Substitutions in a three-helix minibinder against a metallopeptidase family protein

The surface covered by the binder lies on the metallopeptidase family protein of Parasphingopyxis marina. It is largely greasy, built from helix residues F32, I114, V117, G118, F121, M128 and L131 and loop residues L28, P29 and L123. Acidic E31, E35, D127 and E132 sit among them, and H110 and H111 add polar groups. The 90-residue binder met this surface with helices 1 and 3, while helix 2 reached only the target's C-terminal end, near D136. Both structures and effects on binding were computed from modelled interfaces; nothing was measured in the laboratory. Each trial altered the baseline, the best design so far, and replaced it only if binding was predicted to improve.

Target sequence: MPDGETMAWQMPSVETMEAMARRSLDTLPQEFLAEMGNVVIRVEDYADADSLKAVGLSHPMELSGLYTGRPIGDKSVSDSGTLPDVIHLYRQPILAEAQDRGISVNQLVHHVLIHEVGHHFGLSDADMHALEDQPD

Starting binder sequence: MTKREQRIERAKRLHEKVIKTVETILEELAEYIDPDELEEFEDQLKSIQNYFDYLDENDDDPDDNDFFIAPFAFLLLYSRFREIKEEKGI

Trial 1. The substitutions R7Q, F72M and A73L were together predicted to diminish binding greatly. In the baseline, R7 on helix 1 lay against target I72, F72 on helix 3 touched I114, G118, L123, M128 and L131, and A73 touched L131. The variant could not be placed reliably on the target, so its new contacts are unknown and the three effects cannot be separated.

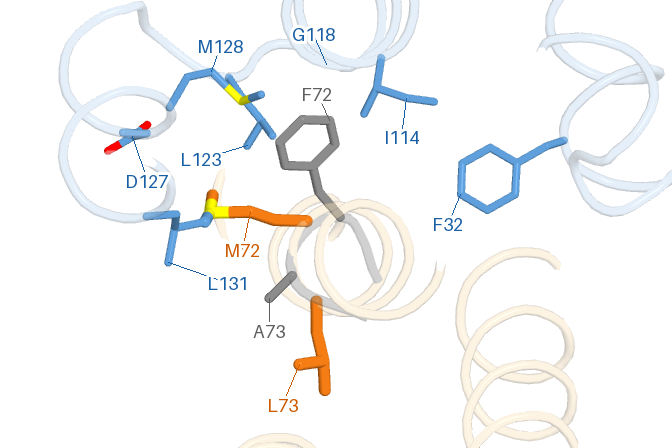
Close-up of F72M and A73L near target residues F32, I114, G118, L123, D127, M128 and L131, with the old side chains gray, the new ones orange and the target blue. These views use one predicted model apiece and draw its polar contacts as dashes; the discussion ignores those that don't recur across predictions.

Trial 2. F72M alone was predicted to diminish binding greatly. Again no dependable placement emerged. Methionine is greasy but not aromatic, so the likely loss was the flat ring that F72 set among I114, G118, L123, M128 and L131.

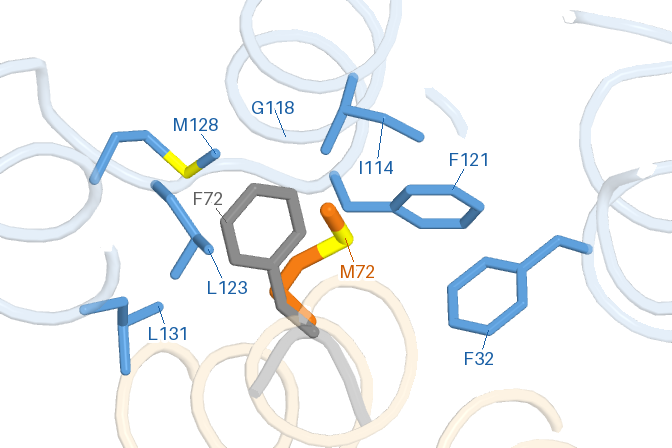
Close-up of F72M near target residues F32, I114, G118, F121, L123, M128 and L131.

Trial 3. The substitutions E40A, F72L and S79D brought a large predicted drop in binding. E40 on helix 2 had touched D136, F72 had filled its greasy site, and S79 on helix 3 had hydrogen-bonded to H110. The variant's position on the target was uncertain. Leucine also lacks an aromatic ring, which may have contributed, but the trial does not isolate it.

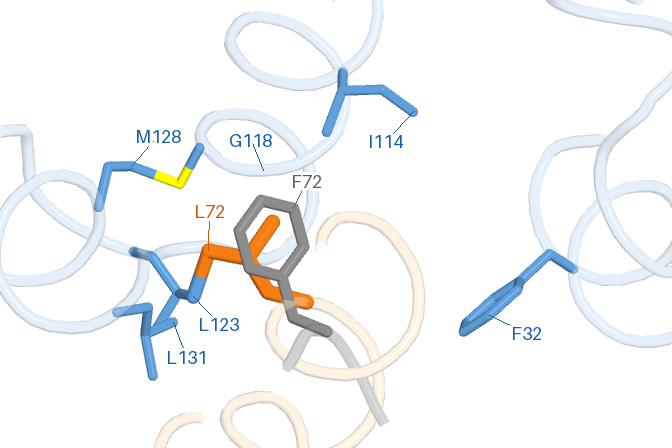
Close-up of F72L near target residues F32, I114, G118, L123, M128 and L131.

Trial 4. With N65L, Y78M and R82S, all on helix 3, binding was predicted to diminish greatly. The side chains of N65 and Y78 had hydrogen-bonded to the backbone of G122 and T27, respectively, and R82 had rested on T27. Leucine and methionine cannot replace such hydrogen bonds, a plausible part of the loss, though the variant had no trustworthy placement to confirm it.

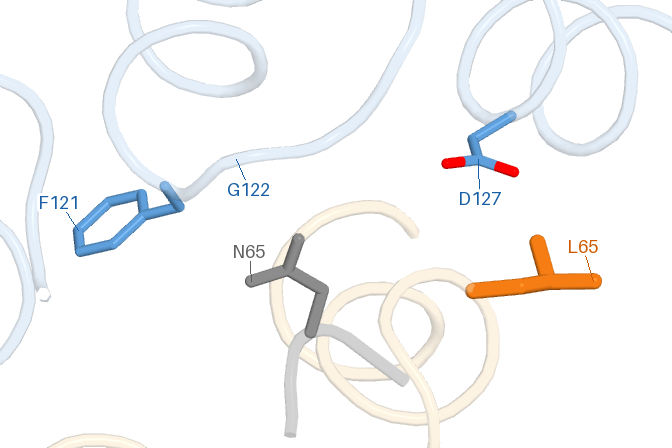
Close-up of N65L near target residues F121, G122 and D127, with the variant laid onto the earlier design's pose.

Trial 5. D34P, in the loop between helices 1 and 2, was predicted to diminish binding greatly. D34 had no steady contact with the target, so lost contacts do not explain the result. Proline restricts the backbone, and the harm may have come through the binder's own fold.

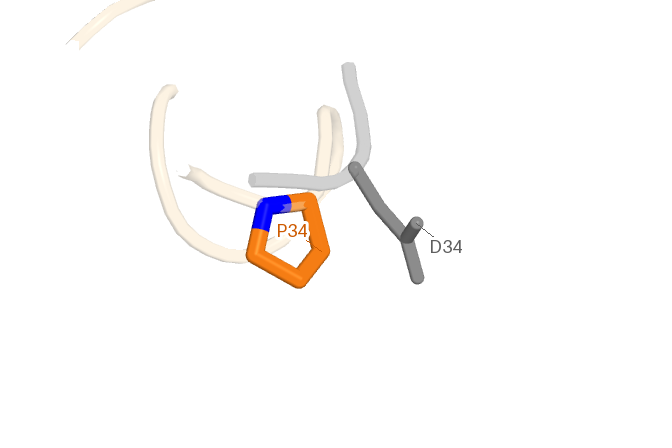
Close-up of D34P, with the variant laid onto the earlier design's pose and no target residue close enough to be drawn.

Trial 6. L75F, on helix 3, was predicted to diminish binding by a large margin. L75 had touched L28, P29, F32 and I114. Phenylalanine is also greasy but larger, so a lack of room is the likeliest reason; the variant's uncertain placement leaves this untested.

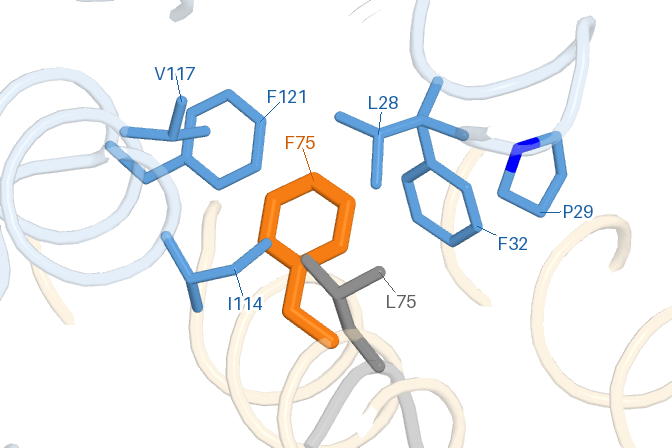
Close-up of L75F near target residues L28, P29, F32, I114, V117 and F121.

Trial 7. The substitutions K3Q, V18D and F68E were predicted to diminish binding greatly. K3 had made only marginal contact with D74 and S76, whereas V18 on helix 1 met P29 and F32, and F68 on helix 3 met F121. Two of the changes put negative charge against greasy target residues, a probable cause, but their shares cannot be divided and the new contacts are unknown.

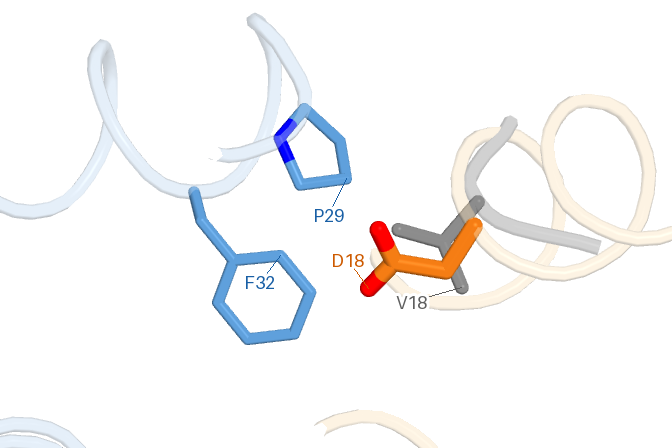
Close-up of V18D near target residues P29 and F32, with the variant laid onto the earlier design's pose.

Trial 8. F74L, on helix 3, was predicted to boost binding, and it was carried into the new baseline. Neither F74 nor L74 held a steady contact with the target. Elsewhere, L14 gained contact with F121, and V18 exchanged P29 for E31. These small shifts do not clearly account for the gain.

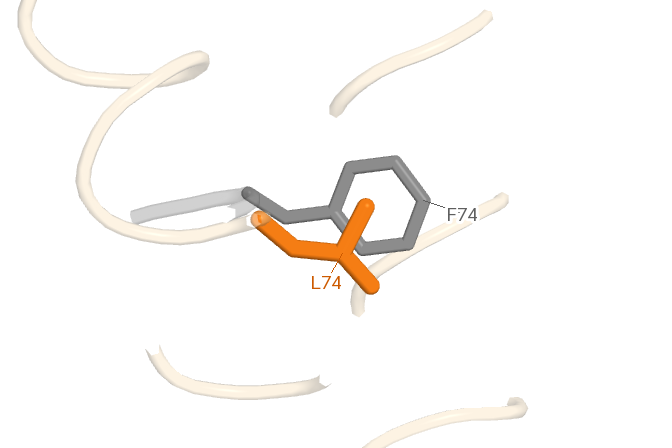
Close-up of F74L, with no target residue close enough to be drawn.

Trial 9. L14R, on helix 1, was predicted to diminish binding greatly. L14 had lain against E31, F32 and F121. Arginine might have been expected to suit acidic E31, but its charge is a poor match for the two phenylalanines, which probably mattered more. The variant could not be placed with confidence.

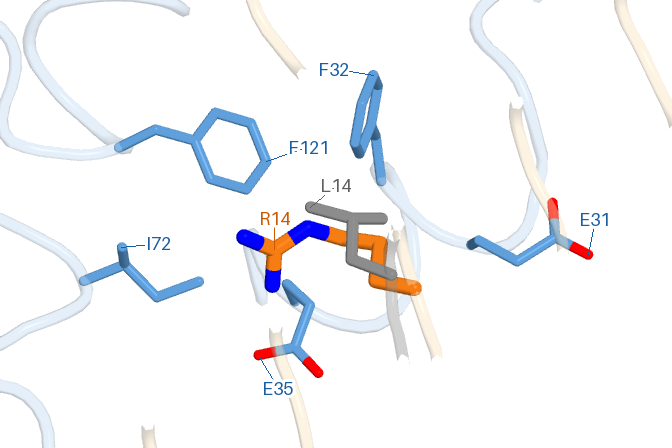
Close-up of L14R near target residues E31, F32, E35, I72 and F121.

Trial 10. E83W, toward the end of helix 3, was predicted to leave binding essentially unchanged. E83 had hydrogen-bonded to H111; W83 merely grazed Q107. The hydrogen bond from Y78 to the backbone of T27 also disappeared. Neither hydrogen bond therefore seemed essential in this setting.

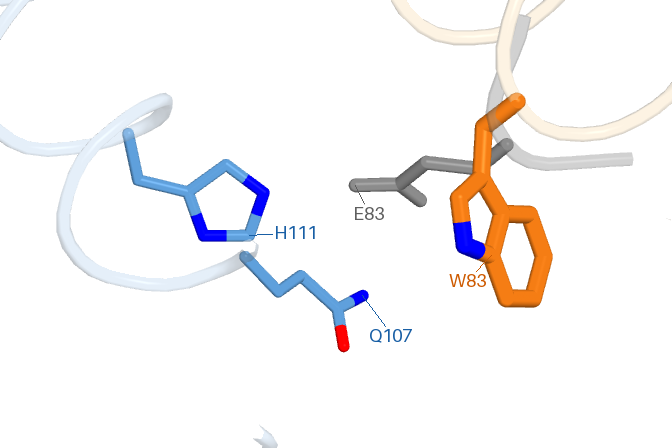
Close-up of E83W near target residues Q107 and H111.

Trial 11. Q44Y, F72R and E83K in combination were predicted to diminish binding greatly. Q44 on helix 2 had lightly touched D136, F72 had occupied the greasy site around I114 and L131, and E83 had bonded to H111. Charged arginine is a poor match for that greasy site, a likely contributor, but the variant had no reliable placement.

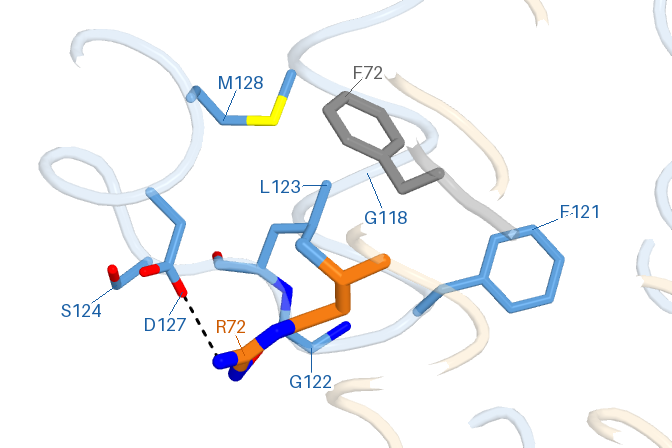
Close-up of F72R near target residues G118, F121, G122, L123, S124, D127 and M128.

Trial 12. K17G and F72W together were predicted to boost binding, and both joined F74L in the new baseline. On helix 1, G17 kept only slight contact with E31, which K17 had met more fully. W72 retained all the contacts of F72, added E132, and hydrogen-bonded to the backbone of I114. The larger aromatic side chain probably helped, although K17G was not tested separately. Binder D66 also came near D127, an unfavorable pairing of like charges.

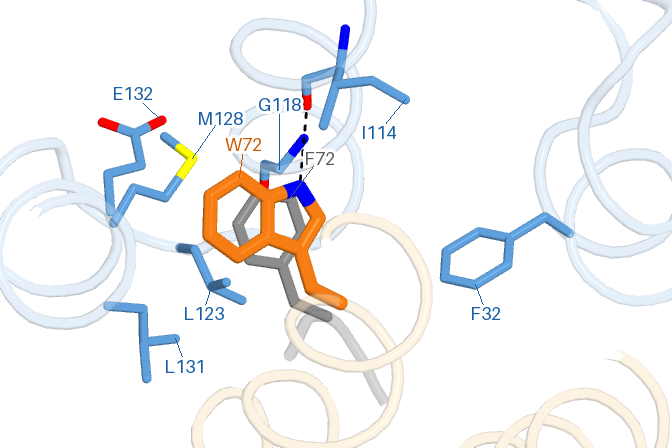
Close-up of F72W near target residues F32, I114, G118, L123, M128, L131 and E132.

Trial 13. R10Y and Y78N were jointly predicted to diminish binding. R10 on helix 1 had formed a salt bridge with E35, while Y10 held no steady contact. N78 stayed against P29 but lost the hydrogen bond to the backbone of T27. A new hydrogen bond from R7 to the backbone of I72 did not compensate. Loss of the charge pairing with E35 may have been the main cost.

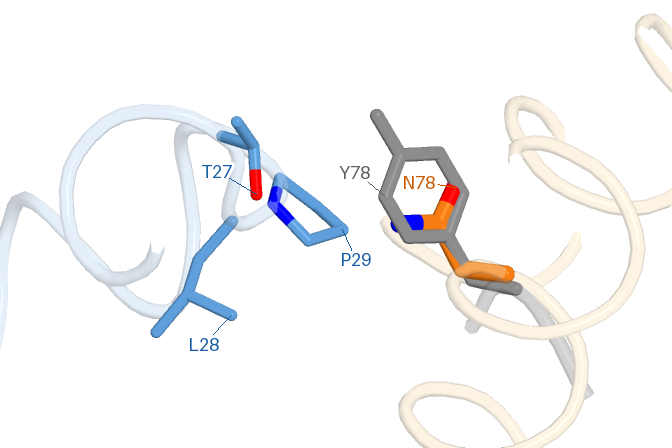
Close-up of Y78N near target residues T27, L28 and P29.

Trial 14. Y78H was predicted to make no real difference to binding. H78 gave up the hydrogen bond to the backbone of T27, kept P29 and added L28, while R7 met I72. The extra contacts may have offset the lost bond.

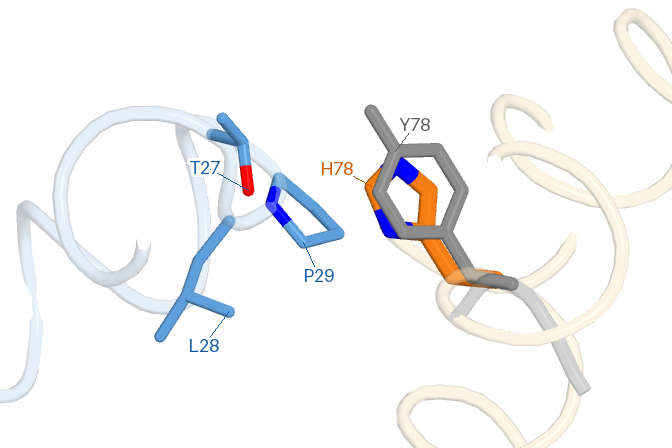
Close-up of Y78H near target residues T27, L28 and P29.

Trial 15. The substitutions R7Y, L14E and W72Y were predicted to diminish binding greatly, and the binder shifted on the target. Y7 met E35 and I72 but gave up R7's hydrogen bond to the backbone of F121. E14 lost F32 and sat close to like-charged E31, a probable source of strain. Y72 kept the hydrogen bond to the backbone of I114 and formed another to E132, so the loss cannot be pinned on tyrosine.

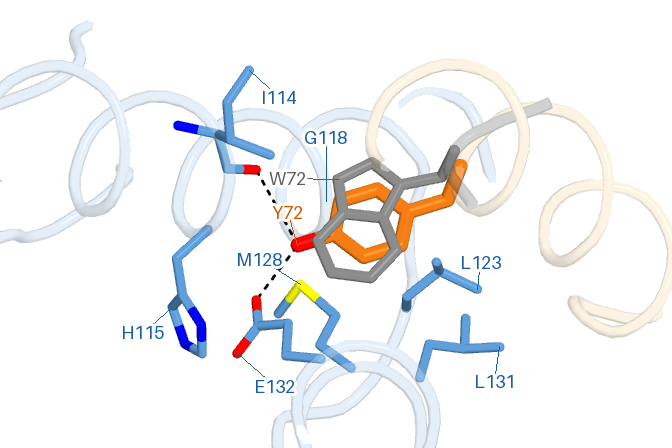
Close-up of W72Y near target residues I114, H115, G118, L123, M128, L131 and E132.

Trial 16. Q44R, on helix 2, was predicted to leave binding about level. R44 exchanged a faint contact with D136 for a hydrogen bond and closer contact with Q134, and A73 gained L131. These additions at the edge of the interface brought no predicted advantage.

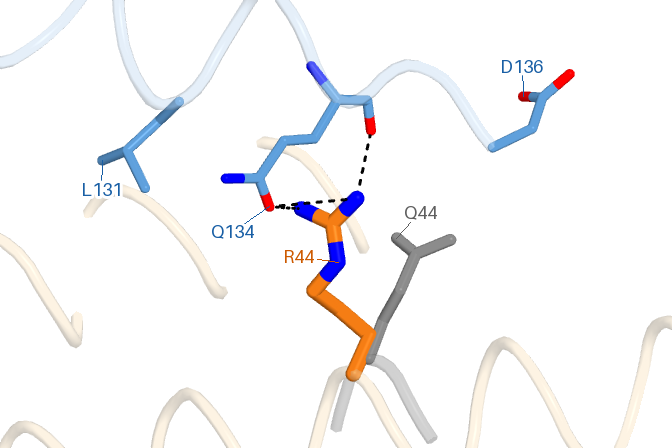
Close-up of Q44R near target residues L131, Q134 and D136.

Trial 17. F68Y, on helix 3, was predicted to have no appreciable effect on binding. Y68 still lay against F121, and D66 no longer crowded D127. Tyrosine keeps the aromatic ring, which probably explains why it was tolerated.

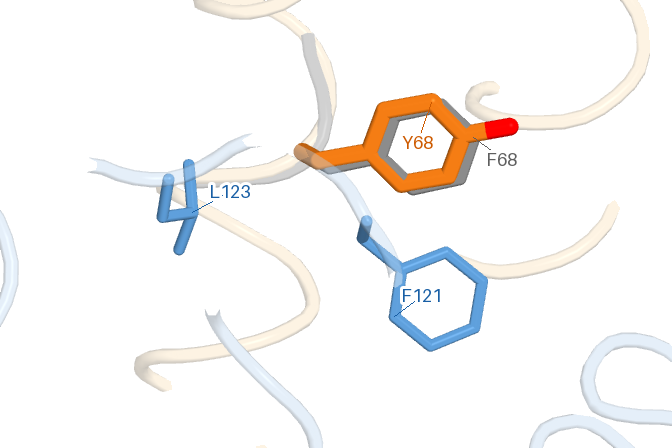
Close-up of F68Y near target residues F121 and L123.

Trial 18. L14F and F68H were together predicted to diminish binding greatly. F14 touched E31, F32, E35 and F121, more than L14 had, and H68 met I72 and F121 and hydrogen-bonded to the backbone of F121. Yet L76 lost L131 and E83 lost its bond to H111. The added contacts do not explain the result; the larger side chain at 14 may have fitted poorly.

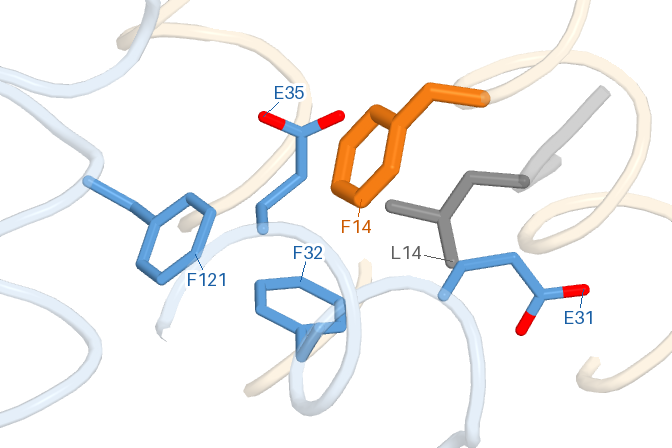
Close-up of L14F near target residues E31, F32, E35 and F121.

Trial 19. V18A, Q44K and Y51E in combination were predicted to boost binding, and all three entered the baseline. A18 gave up P29 but kept F32, and its backbone hydrogen-bonded to E31. K44 lightly touched Q134, P135 and D136, where its positive charge may suit D136. Residue 51 had no steady target contact before or after. L14 gained E35, while Y78 lost its bond to T27. The individual contributions remain unresolved.

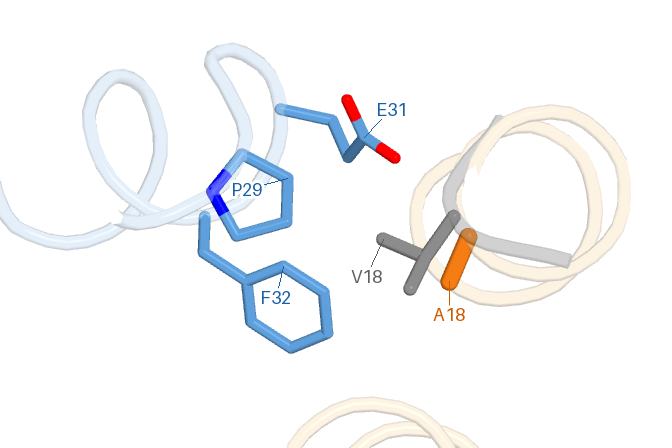
Close-up of V18A near target residues P29, E31 and F32.

The last baseline was the overall best, with binding predicted to be far stronger than the starting design's. It carries K17G, V18A, Q44K, Y51E, F72W and F74L.

Final binder sequence: MTKREQRIERAKRLHEGAIKTVETILEELAEYIDPDELEEFEDKLKSIQNEFDYLDENDDDPDDNDFFIAPWALLLLYSRFREIKEEKGI

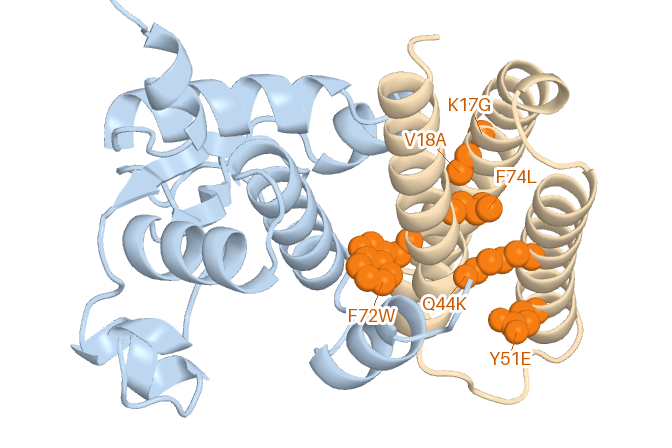
The whole final complex, with the target pale blue, the binder pale orange and the side chains that differ from the start shown as orange spheres.

What this target wants from a binder

The predictions favor a greasy core carried by helices 1 and 3. Position 72 needs a large aromatic side chain: methionine alone failed, leucine and arginine failed in combinations, and tryptophan was part of a gain. Leucine suits positions 14 and 75. Arginine at 14 and phenylalanine at 75 were each harmful alone, while glutamate and phenylalanine at 14 appeared only in losing combinations. Position 68 wants an aromatic ring against F121, and tyrosine serves as well as phenylalanine.

Around this core, polar groups should match their partners. Arginine at 10 pairs with E35, and asparagine at 65 bonds to the backbone of G122, though neither was tested alone. Small alanine at 18 is favored only as part of a combination. Positions 44, 78 and 83 are more forgiving, each accepting at least one single substitution without predicted loss. Charge facing the greasy core, extra bulk at 75 and proline at 34 are best avoided. The gain from F74L shows that positions without steady target contact can matter too.